# Editing a nanobody against DNA polymerase III subunit chi

The target was DNA polymerase III subunit chi from Gammaproteobacteria.

Target sequence: MTRIDFYLLSSKHANASERTACRLAEKAYNLRHAIYIHTGSQQRTAQMDNLLWTFRDGSFIPHQMHGQDESHNSPVIIGHQTSPDEELTTHHQLLINLDQTVPSFFSRFERVAEIVSADEQQRQAARERFRFYRERGYELETHELAG

Starting nanobody, numbered sequentially: QVQLVESGGGLVQPGGSLRLSCAASGSIAGRLYFGWYRQAPGKQRELVAHILLFDDTYYADSVKGRFTISRDNAKNTVYLQMNSLKPEDTAVYYCNERTHISGNPNTVDDSDRSSWGQGTQVTVSS

Predicted structure:
Amino acid sequence: MTRIDFYLLSSKHANASERTACRLAEKAYNLRHAIYIHTGSQQRTAQMDNLLWTFRDGSFIPHQMHGQDESHNSPVIIGHQTSPDEELTTHHQLLINLDQTVPSFFSRFERVAEIVSADEQQRQAARERFRFYRERGYELETHELAG
Amino acid sequence: QVQLVESGGGLVQPGGSLRLSCAASGSIAGRLYFGWYRQAPGKQRELVAHILLFDDTYYADSVKGRFTISRDNAKNTVYLQMNSLKPEDTAVYYCNERTHISGNPNTVDDSDRSSWGQGTQVTVSS
Repeated sequence: MTRIDFYLLSSKHANASERTACRLAEKAYNLRHAIYIHTGSQQRTAQMDNLLWTFRDGSFIPHQMHGQDESHNSPVIIGHQTSPDEELTTHHQLLINLDQTVPSFFSRFERVAEIVSADEQQRQAARERFRFYRERGYELETHELAG
Repeated sequence: QVQLVESGGGLVQPGGSLRLSCAASGSIAGRLYFGWYRQAPGKQRELVAHILLFDDTYYADSVKGRFTISRDNAKNTVYLQMNSLKPEDTAVYYCNERTHISGNPNTVDDSDRSSWGQGTQVTVSS
């Protein structure tokens, strides 16, 4: 059954959630996991694609946007799919969720990382995502990060 | 790993009110679970109320409408406001904290991922 980890950020920096996603993806990549980063839009997908190259000096995480290469051979895939028809058959170990809602395909993953910024509107959306998982009996854990 | 200290217990007449406090040794913002449990002499410890991340709450049927759980993140304190107290509410009340839920959170959790206070006595005289 999928495990859910909530990462609660105290930072007010504009891209704190995105930078946290990069750090989590790096940790999971170093454990040889296949990672899918779910964003809310094509614009945010492109922003994350660029940020993974630049977020930390000396970081070299192979990654690609969903649909950029039909093989999906990169350990990190970034996308904004809203339909179960847009599946990744090889990237089911970690879902990093940057979107406001729970993606319908979340349960195909062994672990979901839910990132919650200090922004009040983002925290309200996270309340609904937390309730979604809690009502369905998923395993939950929380982590507090500076961002 | 967080230390919890309960206070606010005492002797009260039926129909009276008490507010229990659970002071935590560290920040409670972002903590997954705080619960109040009680144990009367000769009975099993039972859940009274809990408050989850984002302040979702639960109450045992026996206390619903009479008790309110809340938290004050600035004071690192969780409260149990107990109104309309009855003799059957007489018990030692314990505060509980968890950073992980892997099942039904409405039951007693004695795992090493759970922290308990030492308890505070509430006595409702008939």

Every structure and binding effect here is a model prediction, and experiments might show something different.

## CDR1 and CDR2

We begin with a candidate that changed the binder's Arg31 to Gln and Asp55 to Tyr. Arg31 had grazed the target's Thr142 and Glu144, and Asp55 its Arg127. Predicted target engagement fell far below that of the running best, our starting design. Gln31 only brushed Glu144, Tyr55 found no steady partner, and the binder's Pro105 stopped packing on target Arg134. Losing charges that complemented the target may have mattered, but we cannot separate the edits.

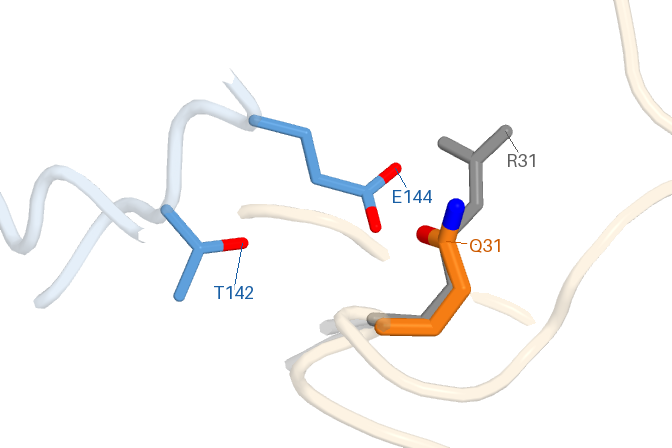
Arg31 to Gln near target Thr142 and Glu144, with the old side chain in gray, the new one in orange and target residues in blue. These views use one predicted model apiece and draw its polar contacts as dashes; the discussion ignores those that don't recur across predictions.

Next came Phe54 to Leu. The binder's ring had rested against the target helix at Ala126, Arg127 and Phe130, and its backbone hydrogen-bonded to Arg127. Introducing leucine sharply lowered predicted affinity. No reliable pose emerged, suggesting that hydrophobicity alone could not replace a broad, flat ring.

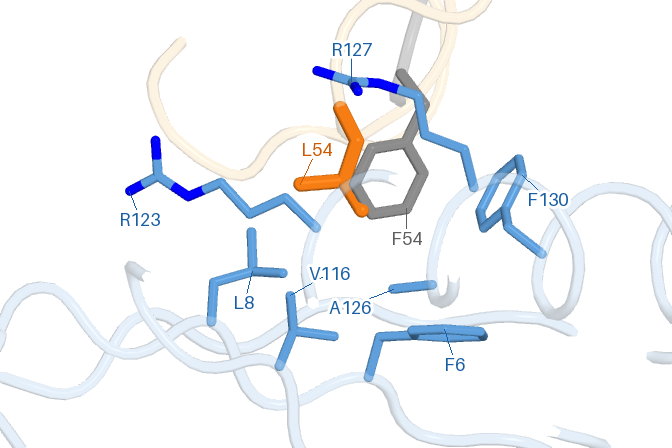
Phe54 to Leu, with target Ala126, Arg127 and Phe130.

## CDR3 at the target strand

Ile101 to Thr came together with Asn106 to Thr. The binder's Ile101 had hydrogen-bonded to target Leu140, backbone to backbone, while Asn106 skimmed Arg134. In the modelled complex, the pair was strongly affinity-reducing. The binder's placement became uncertain. A polar threonine may suit the neighborhood of Leu140 poorly, though either edit could have been responsible.

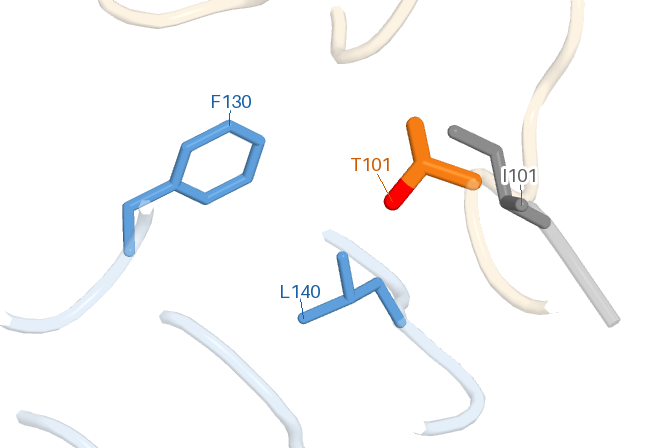
Ile101 to Thr, laid onto the earlier pose, with target Phe130 and Leu140.

Another candidate changed that same backbone partner of Leu140 alone, Ile101 to Arg. Predicted engagement was greatly reduced relative to the running best. Again, there was no dependable pose. Arginine can make the same backbone bond, so the trouble probably lay in its long, charged side chain.

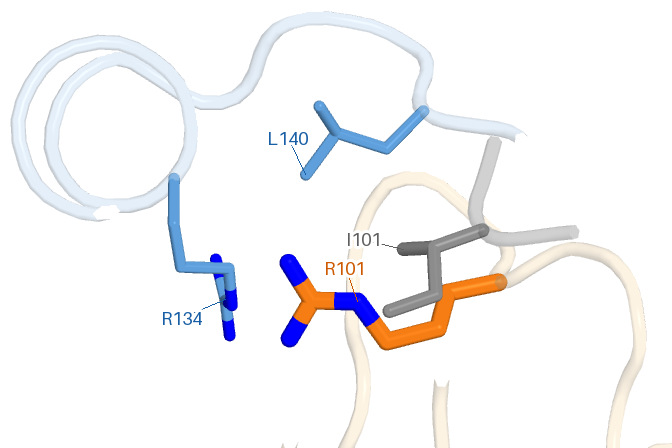
Ile101 to Arg, laid onto the earlier pose, with target Arg134 and Leu140.

## CDR2 around target Phe130

Now consider Leu52 to Met with Leu53 to Tyr. Both binder leucines had leaned on target Phe130, with Leu52 also reaching Arg134 and Leu53 reaching Leu8. Introducing the pair kept predicted affinity about level, and the running best stood. The packing survived, and Tyr53 hydrogen-bonded to target Arg123. The binder's Phe54 reached target Val116 but lost its backbone bond, while Asp56 switched its salt bridge from target Arg131 to Arg134. Gains and losses plausibly cancelled.

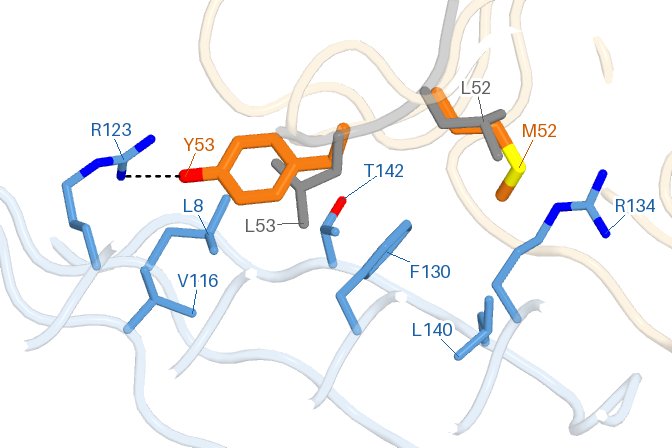
Leu52 to Met and Leu53 to Tyr, with target Leu8, Arg123, Phe130 and Arg134.

Phe54 to Ser revisited the binder ring that lay against target Ala126, Arg127 and Phe130. The variant was predicted to weaken binding severely. It had no trustworthy pose, presumably because a small, polar serine could cover little of that surface.

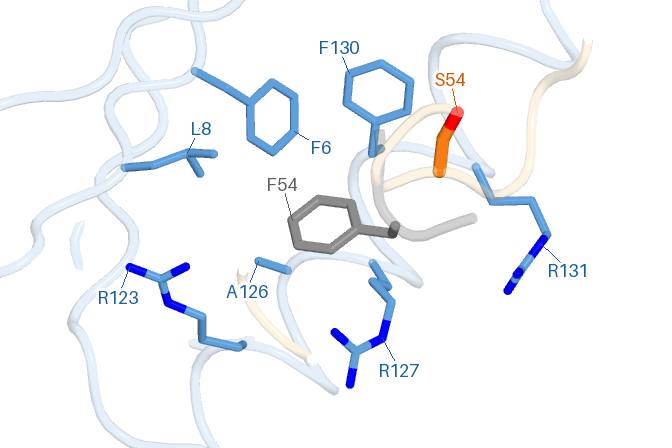
Phe54 to Ser, with target Ala126, Arg127 and Phe130.

## CDR3 beside the target glutamates

The following candidate combined Thr99 to Lys and His100 to Lys. The binder's Thr99 had lightly touched target Leu140, Glu141 and Thr142. His100 had packed against Glu139 and Glu141, hydrogen-bonding to the former. Predicted engagement improved, and this became the running best. Lys99 remained peripheral, while Lys100 formed a salt bridge with Glu139. Positive charge likely suited this acidic stretch, although we cannot divide the credit.

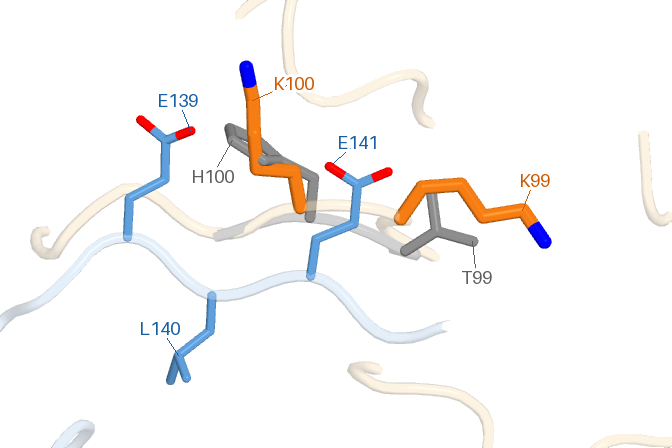
Thr99 to Lys and His100 to Lys, with target Glu139, Leu140 and Glu141.

On that background came Ile101 to Val. Here the binder's isoleucine had packed on target Leu140 as well as bonding to its backbone. Introducing valine lowered predicted affinity. The backbone bond remained, but the packing disappeared, as did the salt bridge from binder Asp56 to target Arg131. Valine, one carbon smaller, apparently fell short of Leu140.

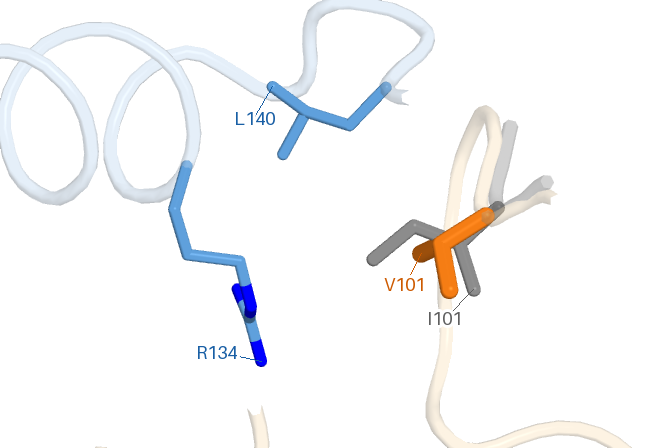
Ile101 to Val, with target Arg134 and Leu140.

## CDR2 against the target helix

Phe54 to Tyr added a hydroxyl to the binder ring covering target Ala126, Arg127 and Phe130. Computationally, this was roughly affinity-neutral, and it was not carried forward. Tyr54 packed on the same residues, though without the backbone bond to Arg127. The ring therefore seemed more important than that bond.

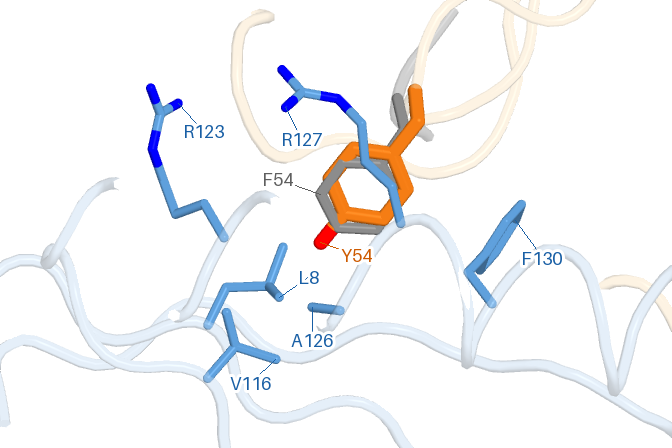
Phe54 to Tyr, with target Ala126, Arg127 and Phe130.

Phe54 to Val put a branched side chain at those same helix contacts. Predicted engagement dropped far below the running best. The binder could not be placed with confidence. Like leucine, valine offered a nonpolar surface but presumably lacked the shape.

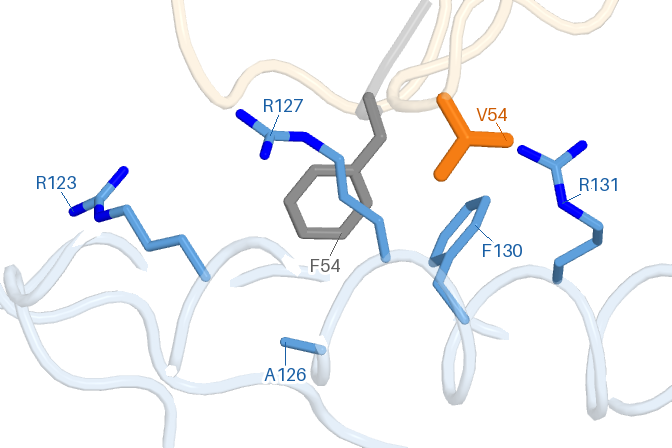
Phe54 to Val, with target Ala126, Arg127 and Phe130.

## Around target Arg134 and Glu141

Then came Pro105 to Ile. In the running best, this binder proline made only glancing contact with target Arg134. Introducing isoleucine raised predicted affinity, and the edit was kept. Ile105 packed against Arg134, and the binder's Lys100 gained packing on target Glu141. Arginine has a hydrocarbon stem, which probably gave isoleucine something to lean on.

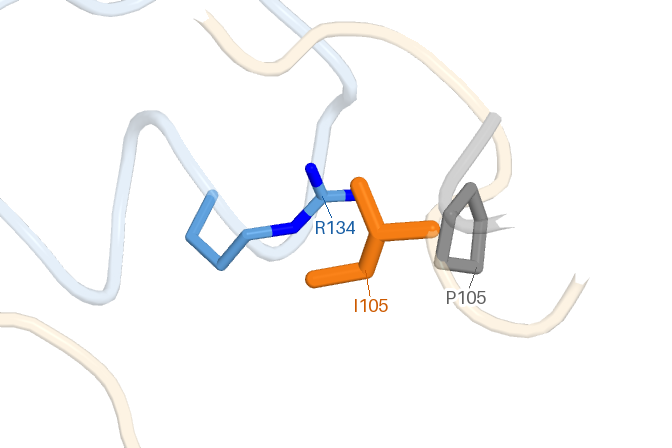
Pro105 to Ile, with target Arg134.

Asp56 to Glu was paired with Ile105 to Asp. The binder's Asp56 had formed salt bridges with target Arg127 and Arg131, while Ile105 lay against Arg134. In the modelled complex, the pair was affinity-reducing. Glu56 instead packed and formed a salt bridge with Arg134, Asp105 had no lasting contact, and the binder's Gly103 lost its backbone bond to Arg134. The new charge pairing apparently did not repay these losses, though neither edit was tested alone.

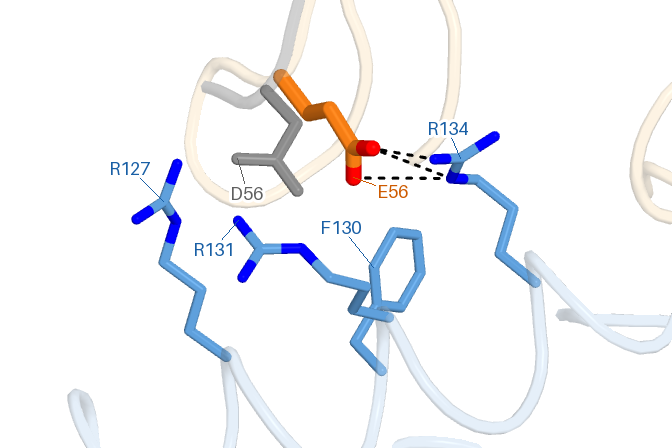
Asp56 to Glu, with target Arg127, Arg131 and Arg134.

Lys100 to Thr replaced the binder lysine that by now formed salt bridges with target Glu139 and Glu141. Predicted engagement was reduced relative to the running best. Thr100 packed on Glu139 and hydrogen-bonded to Glu141, but the salt bridges were gone, along with the bond from binder Gly103 to target Arg134. This supported a role for positive charge at position 100.

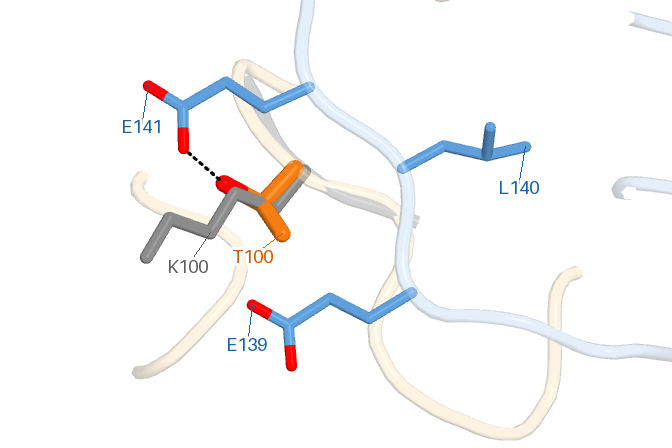
Lys100 to Thr, with target Glu139, Leu140 and Glu141.

## CDR2 and the target arginines

We return to the binder ring on target Ala126, Arg127 and Phe130 with Phe54 to Gln. Introducing glutamine cut predicted affinity steeply. The pose shifted, Gln54 reached Arg127 and Phe130 but missed Ala126, and the binder's Asp56 lost its salt bridge to Arg127. A flexible, polar side chain seemed unable to seat the loop as a ring did.

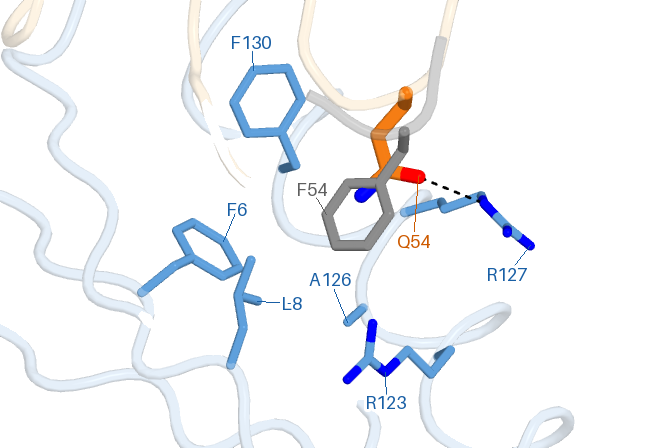
Phe54 to Gln, with target Ala126, Arg127 and Phe130.

Asp56 to Arg reversed the binder charge that had paired with target Arg127 and Arg131. The variant was predicted to be about affinity-neutral, leaving the running best in place. Arg56 packed against Arg131 despite their like charges. Perhaps the packing offset the repulsion, and the original salt bridges contributed little.

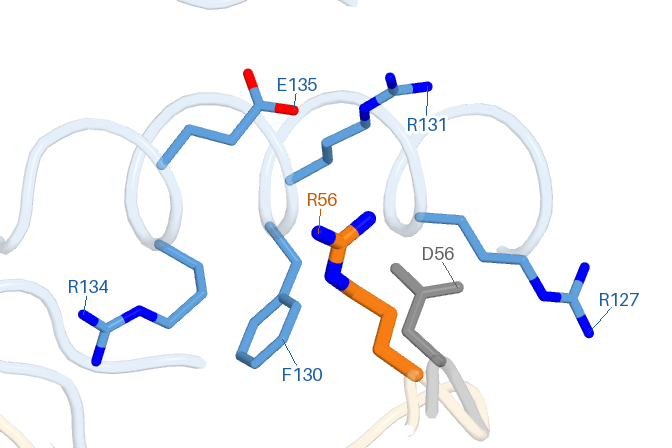
Asp56 to Arg, with target Arg127, Arg131 and Arg134.

Asp56 to Tyr replaced that same partner of Arg127 and Arg131 with a ring. Predicted engagement improved, giving a new running best. The binder's Tyr56 packed against target Arg127, Phe130 and Arg131 and hydrogen-bonded to the backbone of Arg127. Together with the arginine result, this suggested that covering the surface mattered more here than matching its charge.

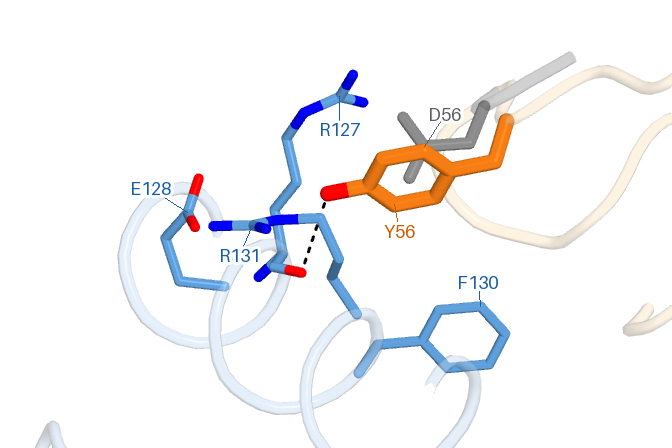
Asp56 to Tyr, with target Arg127, Phe130 and Arg131.

Leu53 to Arg changed the binder residue nestled against target Leu8 and Phe130. Introducing arginine greatly lowered predicted affinity. The binder adopted a different pose, with Arg53 hydrogen-bonded to target Asn30. The original nonpolar patch, which had accepted tyrosine, probably could not accommodate a charge.

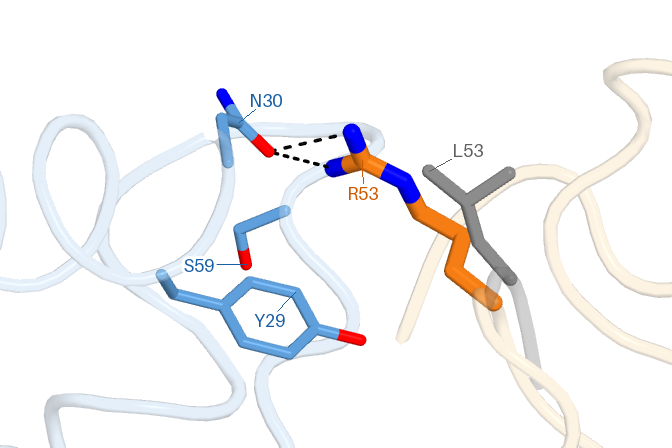
Leu53 to Arg, with the old binder laid onto the new pose beside target Tyr29, Asn30 and Ser59.

## What the target wants

The best design overall carried Asp56 to Tyr, Thr99 to Lys, His100 to Lys and Pro105 to Ile. It was predicted to bind far better than the start, with a confidently modelled interface.

Final sequence: QVQLVESGGGLVQPGGSLRLSCAASGSIAGRLYFGWYRQAPGKQRELVAHILLFDYTYYADSVKGRFTISRDNAKNTVYLQMNSLKPEDTAVYYCNERKKISGNINTVDDSDRSSWGQGTQVTVSS

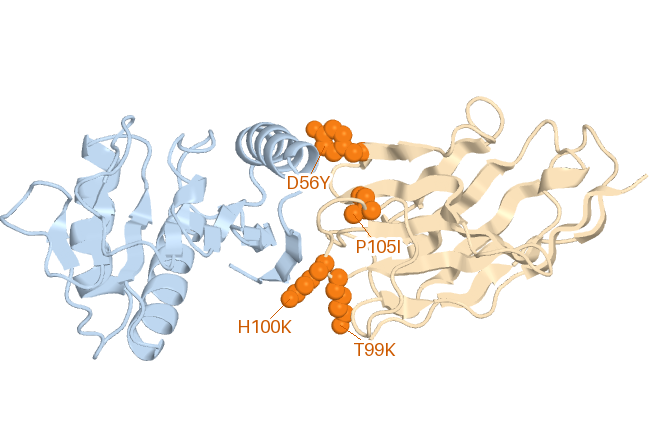
The whole final complex, with the target in pale blue, the binder in pale orange and side chains that differ from the start as orange spheres.

The predictions favored a nonpolar cluster around target Phe130, formed by the binder's Leu32, Leu52, Leu53, Phe54 and Tyr56. Position 54 needed an aromatic ring, either phenylalanine or tyrosine. Position 56 did best with tyrosine against the target's arginines, while methionine at 52 and tyrosine at 53 were tolerated together.

In CDR3, they favored lysine at 100 beside target Glu139 and Glu141, isoleucine at 101 against Leu140, and isoleucine at 105 against Arg134. Lys99 came along without a separate test. Backbone bonds from binder Gly30, Ile101 and Gly103 completed the modelled interface.

They argued against nonaromatic residues at 54, arginine at 53, smaller or charged replacements at 101, and giving up the positive charge at 100. Above all, an arginine on this target did not necessarily call for an acid on the binder, since the improvements beside its arginines came with uncharged side chains that packed against them.